The target is the divalent-cation tolerance protein CutA from Campylobacterales.

Target sequence: MNYCIIQTTYDKKKIASKVATMLLAKKLAACIQLNKIKSFYTYENKLHKDSEYILSIKTKKSKYDEIQSFIKATHPYNLPEIICIDITNASEEYLQWIEENVE

Starting nanobody, numbered sequentially along the chain: QVQLQESGGGLVQAGGSLRLSCAASGTTLSINNMGWYRQAPGKERELVAGINKGGRIYYADSVKGRFTISRDNAKNTVYLQMNSLKPEDTAVYYCAVYVALGYSPRGYEEYWGQGTQVTVSS

In silico complex, binder last:
Amino acid sequence: MNYCIIQTTYDKKKIASKVATMLLAKKLAACIQLNKIKSFYTYENKLHKDSEYILSIKTKKSKYDEIQSFIKATHPYNLPEIICIDITNASEEYLQWIEENVE
Amino acid sequence: QVQLQESGGGLVQAGGSLRLSCAASGTTLSINNMGWYRQAPGKERELVAGINKGGRIYYADSVKGRFTISRDNAKNTVYLQMNSLKPEDTAVYYCAVYVALGYSPRGYEEYWGQGTQVTVSS
């Protein structure tokens, strides 16, 4: 299946929202969901608890390299999360909608 | 303390060229993510070009092919070469740097220059 969800996170909602708007305007994604999250991780032997905003970017797998490049070039984090999650199954109508809205 | 100073703005005829400079003190630009932004009167500030610490570059569609971002690590300076300028490029141009906090992969401080005016006449 040629479709995926790409995820990245930001510390500020306004940055996440602007990135979402830019990706949609470029036709690199069909739908982007923004959620407030808590992130827990250990770094240099300290527990970190961050409030962040995650983008879930519904798109074609063929757009991953382009989306990754855009996010890397514009992201304020030193090590931004950028992952691709395969869509293994979805309704045919929803997949067709993704296909029609991603160029 | 981190300070950014833009220079190179001015008045230019349509079709002309300008090179903007952003000189930094108090931080090393080559290890931080950076961007050039612009703001025209009555409009939101928009990202024009970005360059990350690894050299990966972004351009807004409205400037792609006309503008070039580059970095001179020896001078701790980032440039925006603007060719084939149009009246629509008229704006205050700002540079920004996102300085990584060394104890977190997600921590940063953002710093902005004061801006430099670019005016493109027809």

All structures and outcomes here are computed, with each change judged from a predicted interface and none measured.

## Mutant 1: positions 52 and 106

The changes are N to Q at position 52 in CDR2 and R to L at position 106 in CDR3. Against the starting design, this mutant is predicted to bind far more weakly, and it has no reliable pose.

Originally, the binder's N52 hydrogen bonds to the backbone of target K72, while its R106 lies against target Y41 and Y77 and forms a salt bridge with E52. Glutamine may overshoot the backbone, and leucine cannot supply the charge. Either could be responsible.

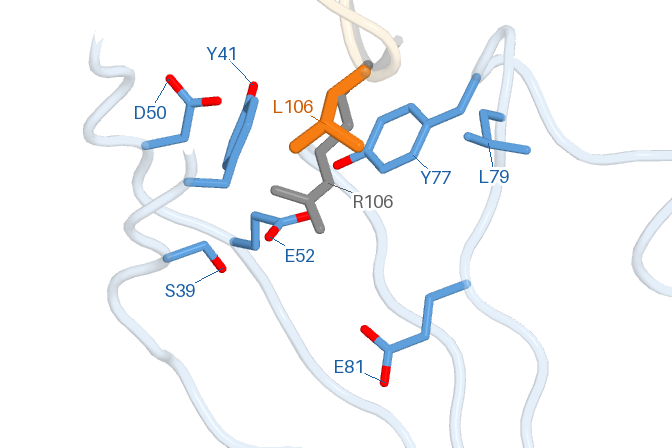
R to L at position 106 near target Y41, E52 and Y77, with the old side chain gray, the new one orange and target residues blue. Each close-up shows one of several predicted models, with close polar atoms joined by dashes; a bond that most other predictions lack is treated as absent in the text.

## Mutant 2: positions 56, 58, 104 and 106

This one combines R to H at position 56, Y to R at position 58, S to L at position 104 and R to H at position 106. Here the changes sharply lower predicted binding.

The model cannot place the mutant convincingly. In the current lead, Y58 covers target M22, F70 and T74, a largely nonpolar patch that probably suits a ring better than a charge. The changes also put at risk the binder's hydrogen bonds from R56 to target S69 and from S104 to target Y41, along with R106's salt bridge.

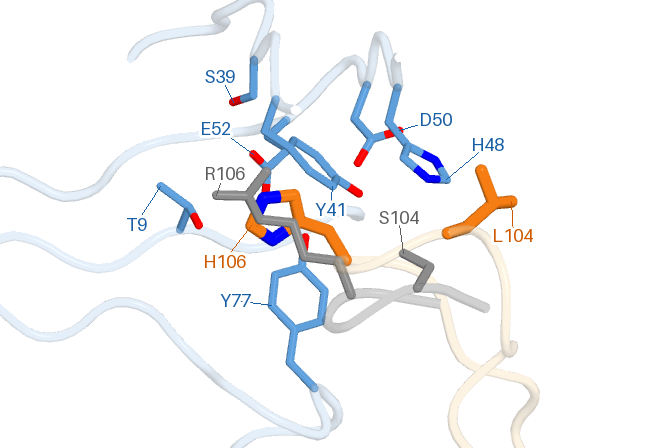
R to H at position 106 and S to L at position 104, laid onto the earlier pose near target Y41, D50 and E52.

## Mutant 3: positions 58 and 108

Y to W at position 58 and Y to L at position 108, applied together, yield a much looser predicted binder.

No dependable pose emerges. The binder's Y108 normally hydrogen bonds to target D11 and rests against P76 and Y77, and leucine has neither its hydroxyl nor its flat ring. Tryptophan keeps position 58 aromatic, so I suspect position 108, though this pair cannot settle it.

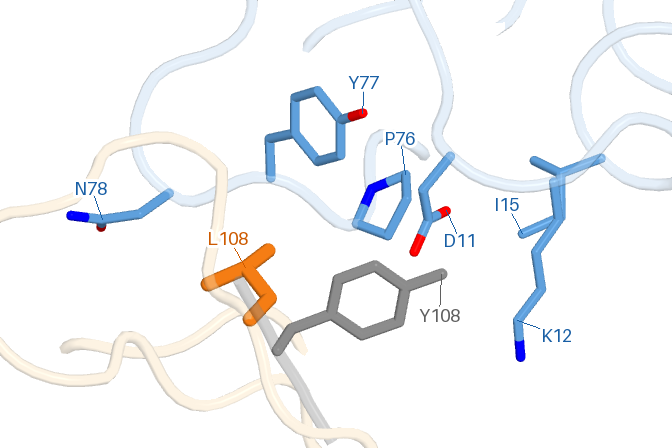
Y to L at position 108 near target D11, P76 and Y77.

## Mutant 4: positions 52, 57, 59 and 98

The changes are N to K at position 52, I to V at position 57, Y to S at position 59 and Y to F at position 98. The way I see it, the set is a large loss for predicted binding.

The binder's I57 and Y59 only graze the target, and phenylalanine keeps the ring that Y98 sets against target P76. Lysine at 52 looks riskier, since it replaces a short hydrogen-bonding amide with a positive charge beside target K72. With no trustworthy pose, that remains an inference.

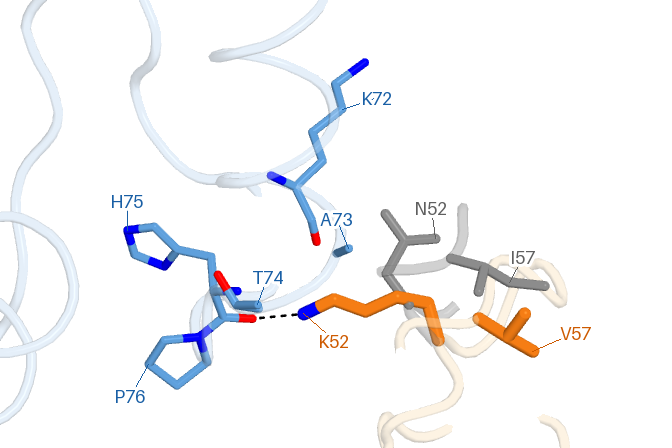
N to K at position 52 and I to V at position 57 near target K72, A73 and T74.

## Mutant 5: positions 56 and 58

Due to R to T at position 56 and Y to W at position 58, the predicted interaction is reinforced.

The binder's T56 still touches target S69, K72 and A73. It gives up arginine's hydrogen bond to S69 but also removes a positive charge next to K72. The binder's W58 covers the same target M22, F70 and T74 with a broader ring, while its P105 slips off target L79. Less repulsion and more buried surface are both plausible reasons for the gain. Both changes carry forward into the current lead.

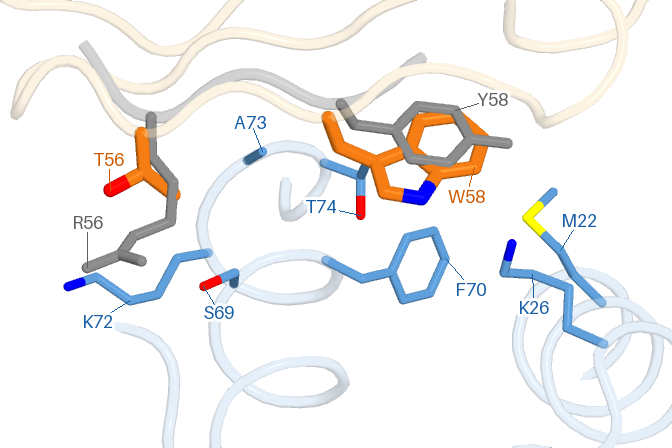
Y to W at position 58 and R to T at position 56 near target M22, S69, F70, K72 and T74.

## Mutant 6: positions 50 and 52

Within the binder, G to L at position 50 plus N to Q at position 52 greatly decreases predicted affinity.

The pose becomes uncertain. The binder's G50 just brushes target A73, so there may be little room for leucine. Glutamine again alters the reach of the amide that bonds to target K72's backbone.

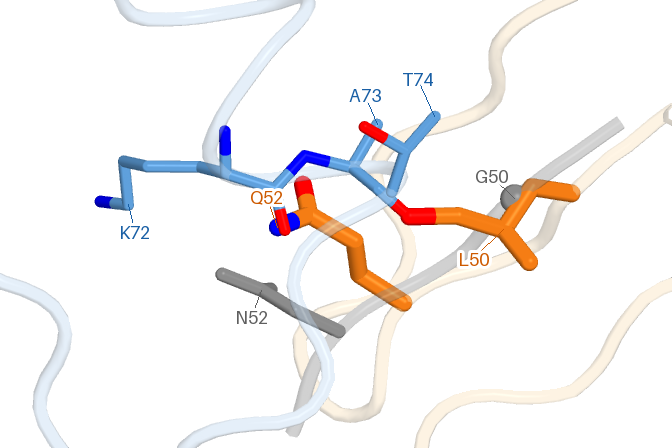
N to Q at position 52 and G to L at position 50 near target K72, A73 and T74.

## Mutant 7: positions 56 and 100

Next come T to D at position 56 and A to E at position 100. This mutant and the current lead are predicted to bind about the same.

The binder's D56 gains a salt bridge with target K72 and keeps touching A73, but leaves S69. Its E100 contacts target N78 as alanine did. Meanwhile, binder K53 and P105 lose hydrogen bonds to the target backbone at N78 and L79, respectively, which may offset the new charge pair. Neither change is kept.

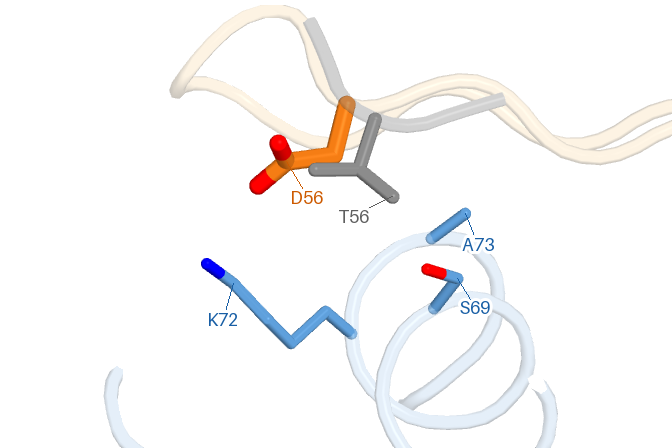
T to D at position 56 near target S69, K72 and A73.

## Mutant 8: position 104

Here S to D at position 104 raises predicted binding.

Aspartate keeps serine's hydrogen bond to target Y41, adds packing against Y41 and Y43, and makes a backbone hydrogen bond to Y43. The binder's Y103 also gains a backbone bond to target Y43, while its P105 trades target Y43 for L79. This single change seems to seat CDR3 more closely against the target strand, and it joins the current lead.

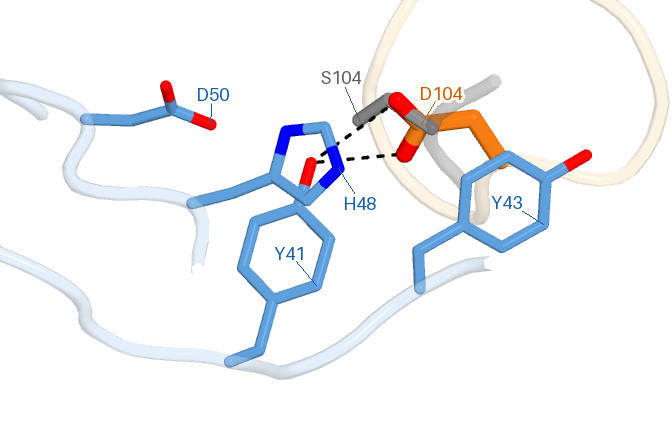
S to D at position 104 near target Y41, Y43, H48 and D50.

## Mutant 9: positions 58, 101, 108 and 110

W to Y at position 58, L to W at position 101, Y to F at position 108 and E to Y at position 110 together yield a far looser predicted binder.

There is no credible pose to inspect. The binder loses the groups behind Y108's hydrogen bond to target D11 and E110's salt bridge with target K12. It also shrinks the ring at 58 and adds bulk at 101, which only skimmed target Y43. The blame cannot be divided.

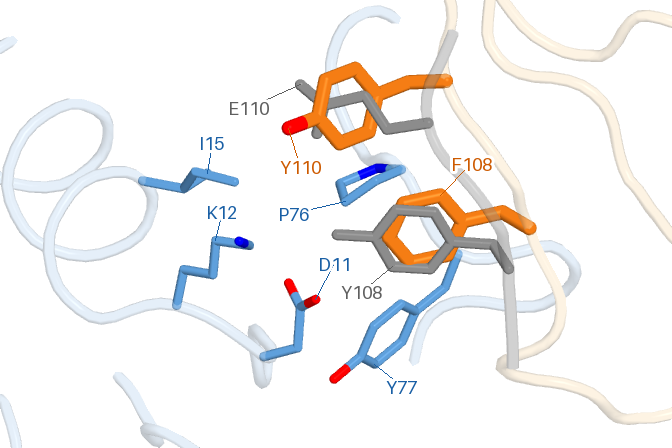
Y to F at position 108 and E to Y at position 110 near target D11, K12 and P76.

## Mutant 10: positions 29, 98, 104 and 105

This mutant has L to G at position 29, Y to H at position 98, D to S at position 104 and P to W at position 105. I read the combination as a gain for predicted binding.

The binder's W105 lies against target Y43 and L79. It keeps proline's backbone bond to N78, but not the one to L79 or the Y41 contact. Binder S104 retains only the hydrogen bond to target Y41, and H98 meets target P76 as tyrosine did.

Position 29 has no consistent target contact with either residue, yet nearby binder N32 now bonds to target P76's backbone and touches Y77 and N78. Glycine may let CDR1 settle differently. Binder N33, W58 and A100 lose contacts with target Y77, T74 and N78, respectively. No change can be credited alone, and all four carry forward.

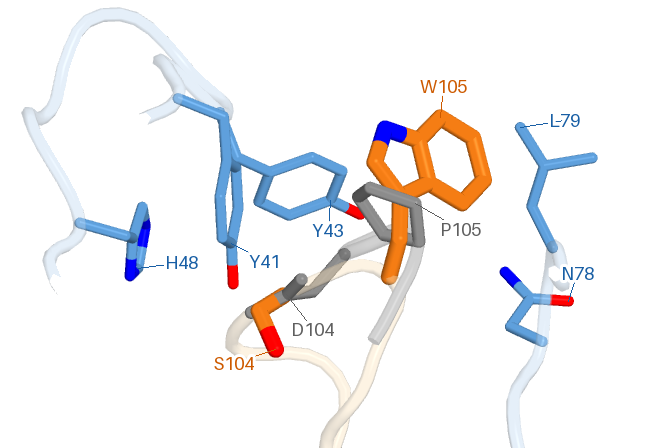
P to W at position 105 and D to S at position 104 near target Y41, Y43, N78 and L79.

## Mutant 11: positions 33, 53, 58 and 108

With N to D at position 33, K to R at position 53, W to F at position 58 and Y to S at position 108, the predicted interaction is severely undermined.

The model finds no firm pose. In the current lead, N33 bonds to target H75's backbone and K53 to target N78, and both bonds could be disturbed. The smaller residues at 58 and 108 would probably cover less of the target around F70 and P76.

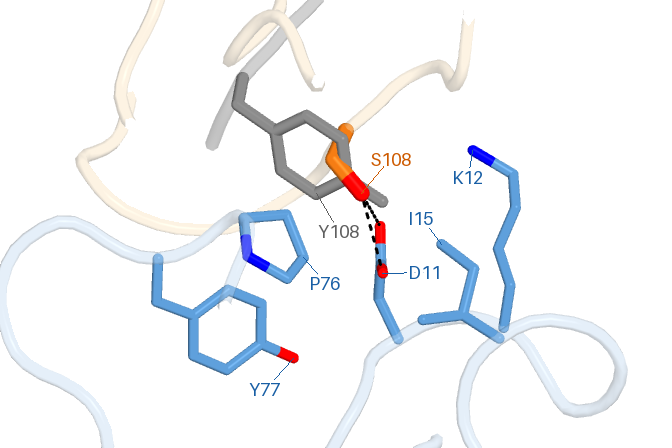
Y to S at position 108 near target D11, P76 and Y77.

## Mutant 12: position 106

Within the binder, R to D at position 106 greatly decreases predicted affinity.

Aspartate hydrogen bonds to target Y41, but the salt bridge to E52 and the packing along Y41 and Y77 disappear, and its negative charge sits near target D50. Binder Y103 also loses its backbone bond to target H48, while L47 picks up target M22. This acidic, aromatic patch appears to want a long, positive side chain.

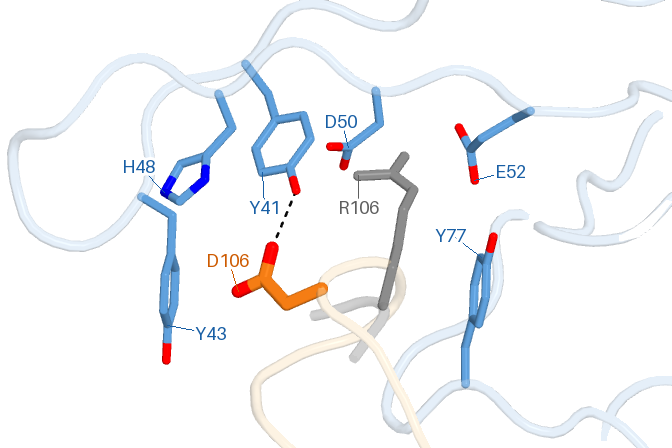
R to D at position 106 near target Y41, D50, E52 and Y77.

## Mutant 13: position 108

The only change is Y to M at position 108. Compared with the current lead, the mutant is predicted to bind far more weakly.

This alone is enough to leave the pose unresolved. Methionine is hydrophobic but flexible, and it cannot reproduce tyrosine's ring against target P76 and Y77 or its hydrogen bond to D11. That strengthens my suspicion about mutant 3.

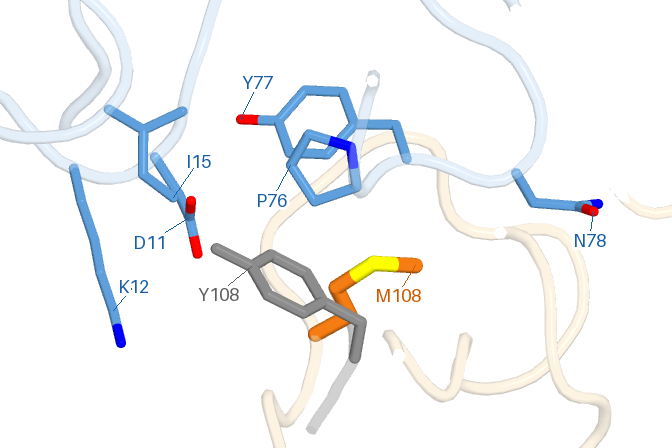
Y to M at position 108 near target D11, P76 and Y77.

## Mutant 14: positions 104 and 108

Here S to N at position 104 and Y to N at position 108 lower predicted binding substantially.

The binder's N108 still bonds to target D11 and touches P76, but loses Y77 and the packing against D11. Its N104 makes only glancing contact with target Y41, Y43 and D50, and its Y103 lets go of target H48. Keeping the D11 bond is not enough in this pair, which suggests the ring matters too, though position 104 may contribute.

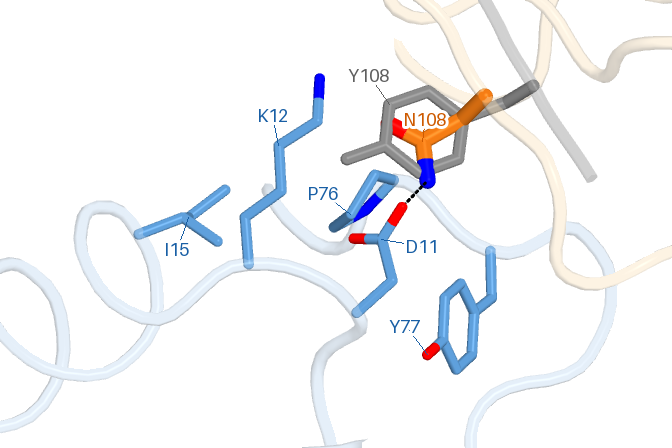
Y to N at position 108 near target D11, P76 and Y77.

## Mutant 15: position 50

G to D at position 50, applied to the current lead, yields a much looser predicted binder.

No reliable pose remains. Glycine's faint contact with target A73 explains little by itself. Since leucine also appeared here in a poor mutant, my guess is that a side chain crowds the interface or the binder's own fold.

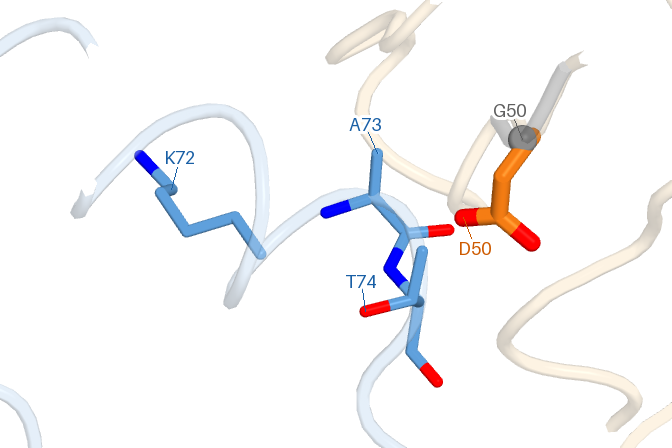
G to D at position 50, laid onto the earlier pose near target K72, A73 and T74.

## Mutant 16: positions 56 and 106

To my eye, T to S at position 56 with R to V at position 106 is a loss for predicted binding.

The binder's S56 keeps target K72 but leaves S69, and its N33 comes off target T74. Binder V106 holds only target Y77, giving up Y41 and the E52 salt bridge. The drop is milder than with aspartate at 106, perhaps because valine brings no repelling charge.

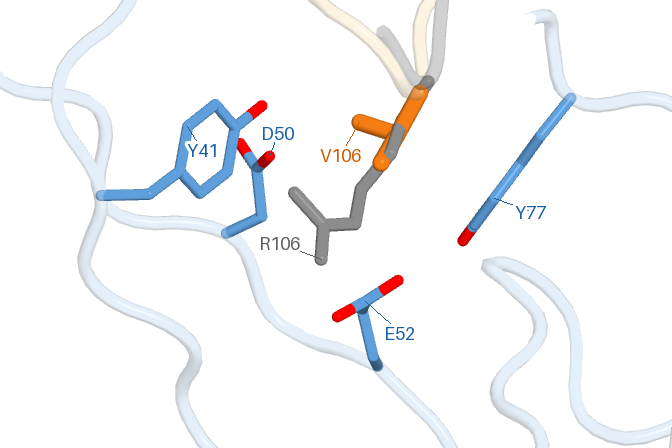
R to V at position 106 near target Y41, E52 and Y77.

## Mutant 17: positions 33 and 105

Due to N to P at position 33 and W to P at position 105, the predicted interaction is undermined.

The binder's P33 touches target A73, T74 and H75 but cannot donate asparagine's hydrogen bond to H75's backbone, and neighboring N32 loses its hold on target P76, Y77 and N78. Binder P105 keeps target Y43 and the N78 backbone bond, trading L79 for Y41. Proline at 105 served in earlier leads, so the disturbed CDR1 is a plausible cause, though it is not isolated.

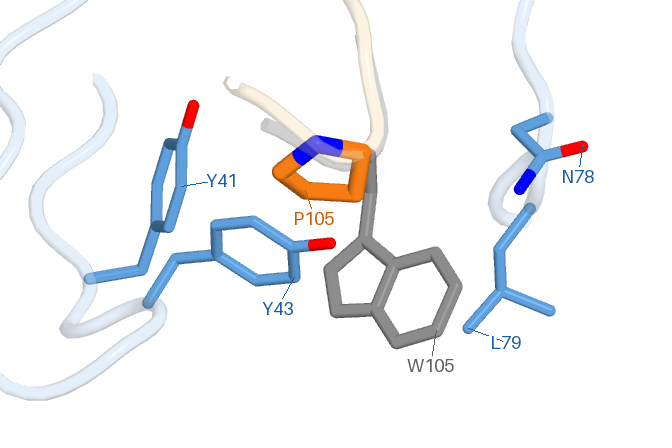
W to P at position 105 near target Y41, Y43, N78 and L79.

## The best design and what CutA wants

Mutant 10 is the best overall, predicted to bind far better than the start and with a confidently modelled interface. It differs from the start by G29, T56, W58, H98 and W105.

Final sequence: QVQLQESGGGLVQAGGSLRLSCAASGTTGSINNMGWYRQAPGKERELVAGINKGGTIWYADSVKGRFTISRDNAKNTVYLQMNSLKPEDTAVYYCAVHVALGYSWRGYEEYWGQGTQVTVSS

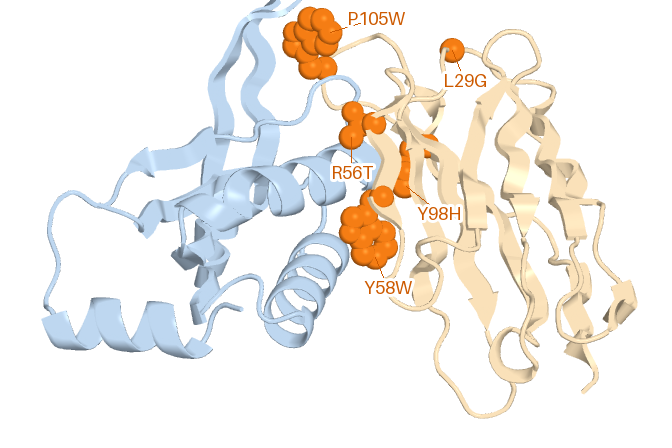
The whole final complex, with the target pale blue, the binder pale orange and side chains that differ from the start as orange spheres.

The predictions most clearly favor two CDR3 anchors. Binder position 106 wants arginine, to lie along target Y41 and Y77 and reach E52. Position 108 wants tyrosine, with its ring on target P76 and Y77 and its hydroxyl toward D11. Between the binder's 104 and target Y41, they favor a small hydrogen-bonding residue, serine or aspartate.

Against the target helices, they favor a large aromatic at binder 58, over target M22 and F70, and a short polar residue at 56, beside target K72. Tryptophan at 105 suits target Y43 and L79. These residues, like G29 and H98, arrived in combinations, so their individual value is less certain.

The predictions also favor keeping the binder's N32, N33 and N52, which bond to the target backbone at P76, H75 and K72, along with K53 facing target N78 and D61 paired with target K26. Avoid replacing Y108, shortening R106 or reversing its charge, and adding a side chain at G50, and be wary of longer residues at binder 52.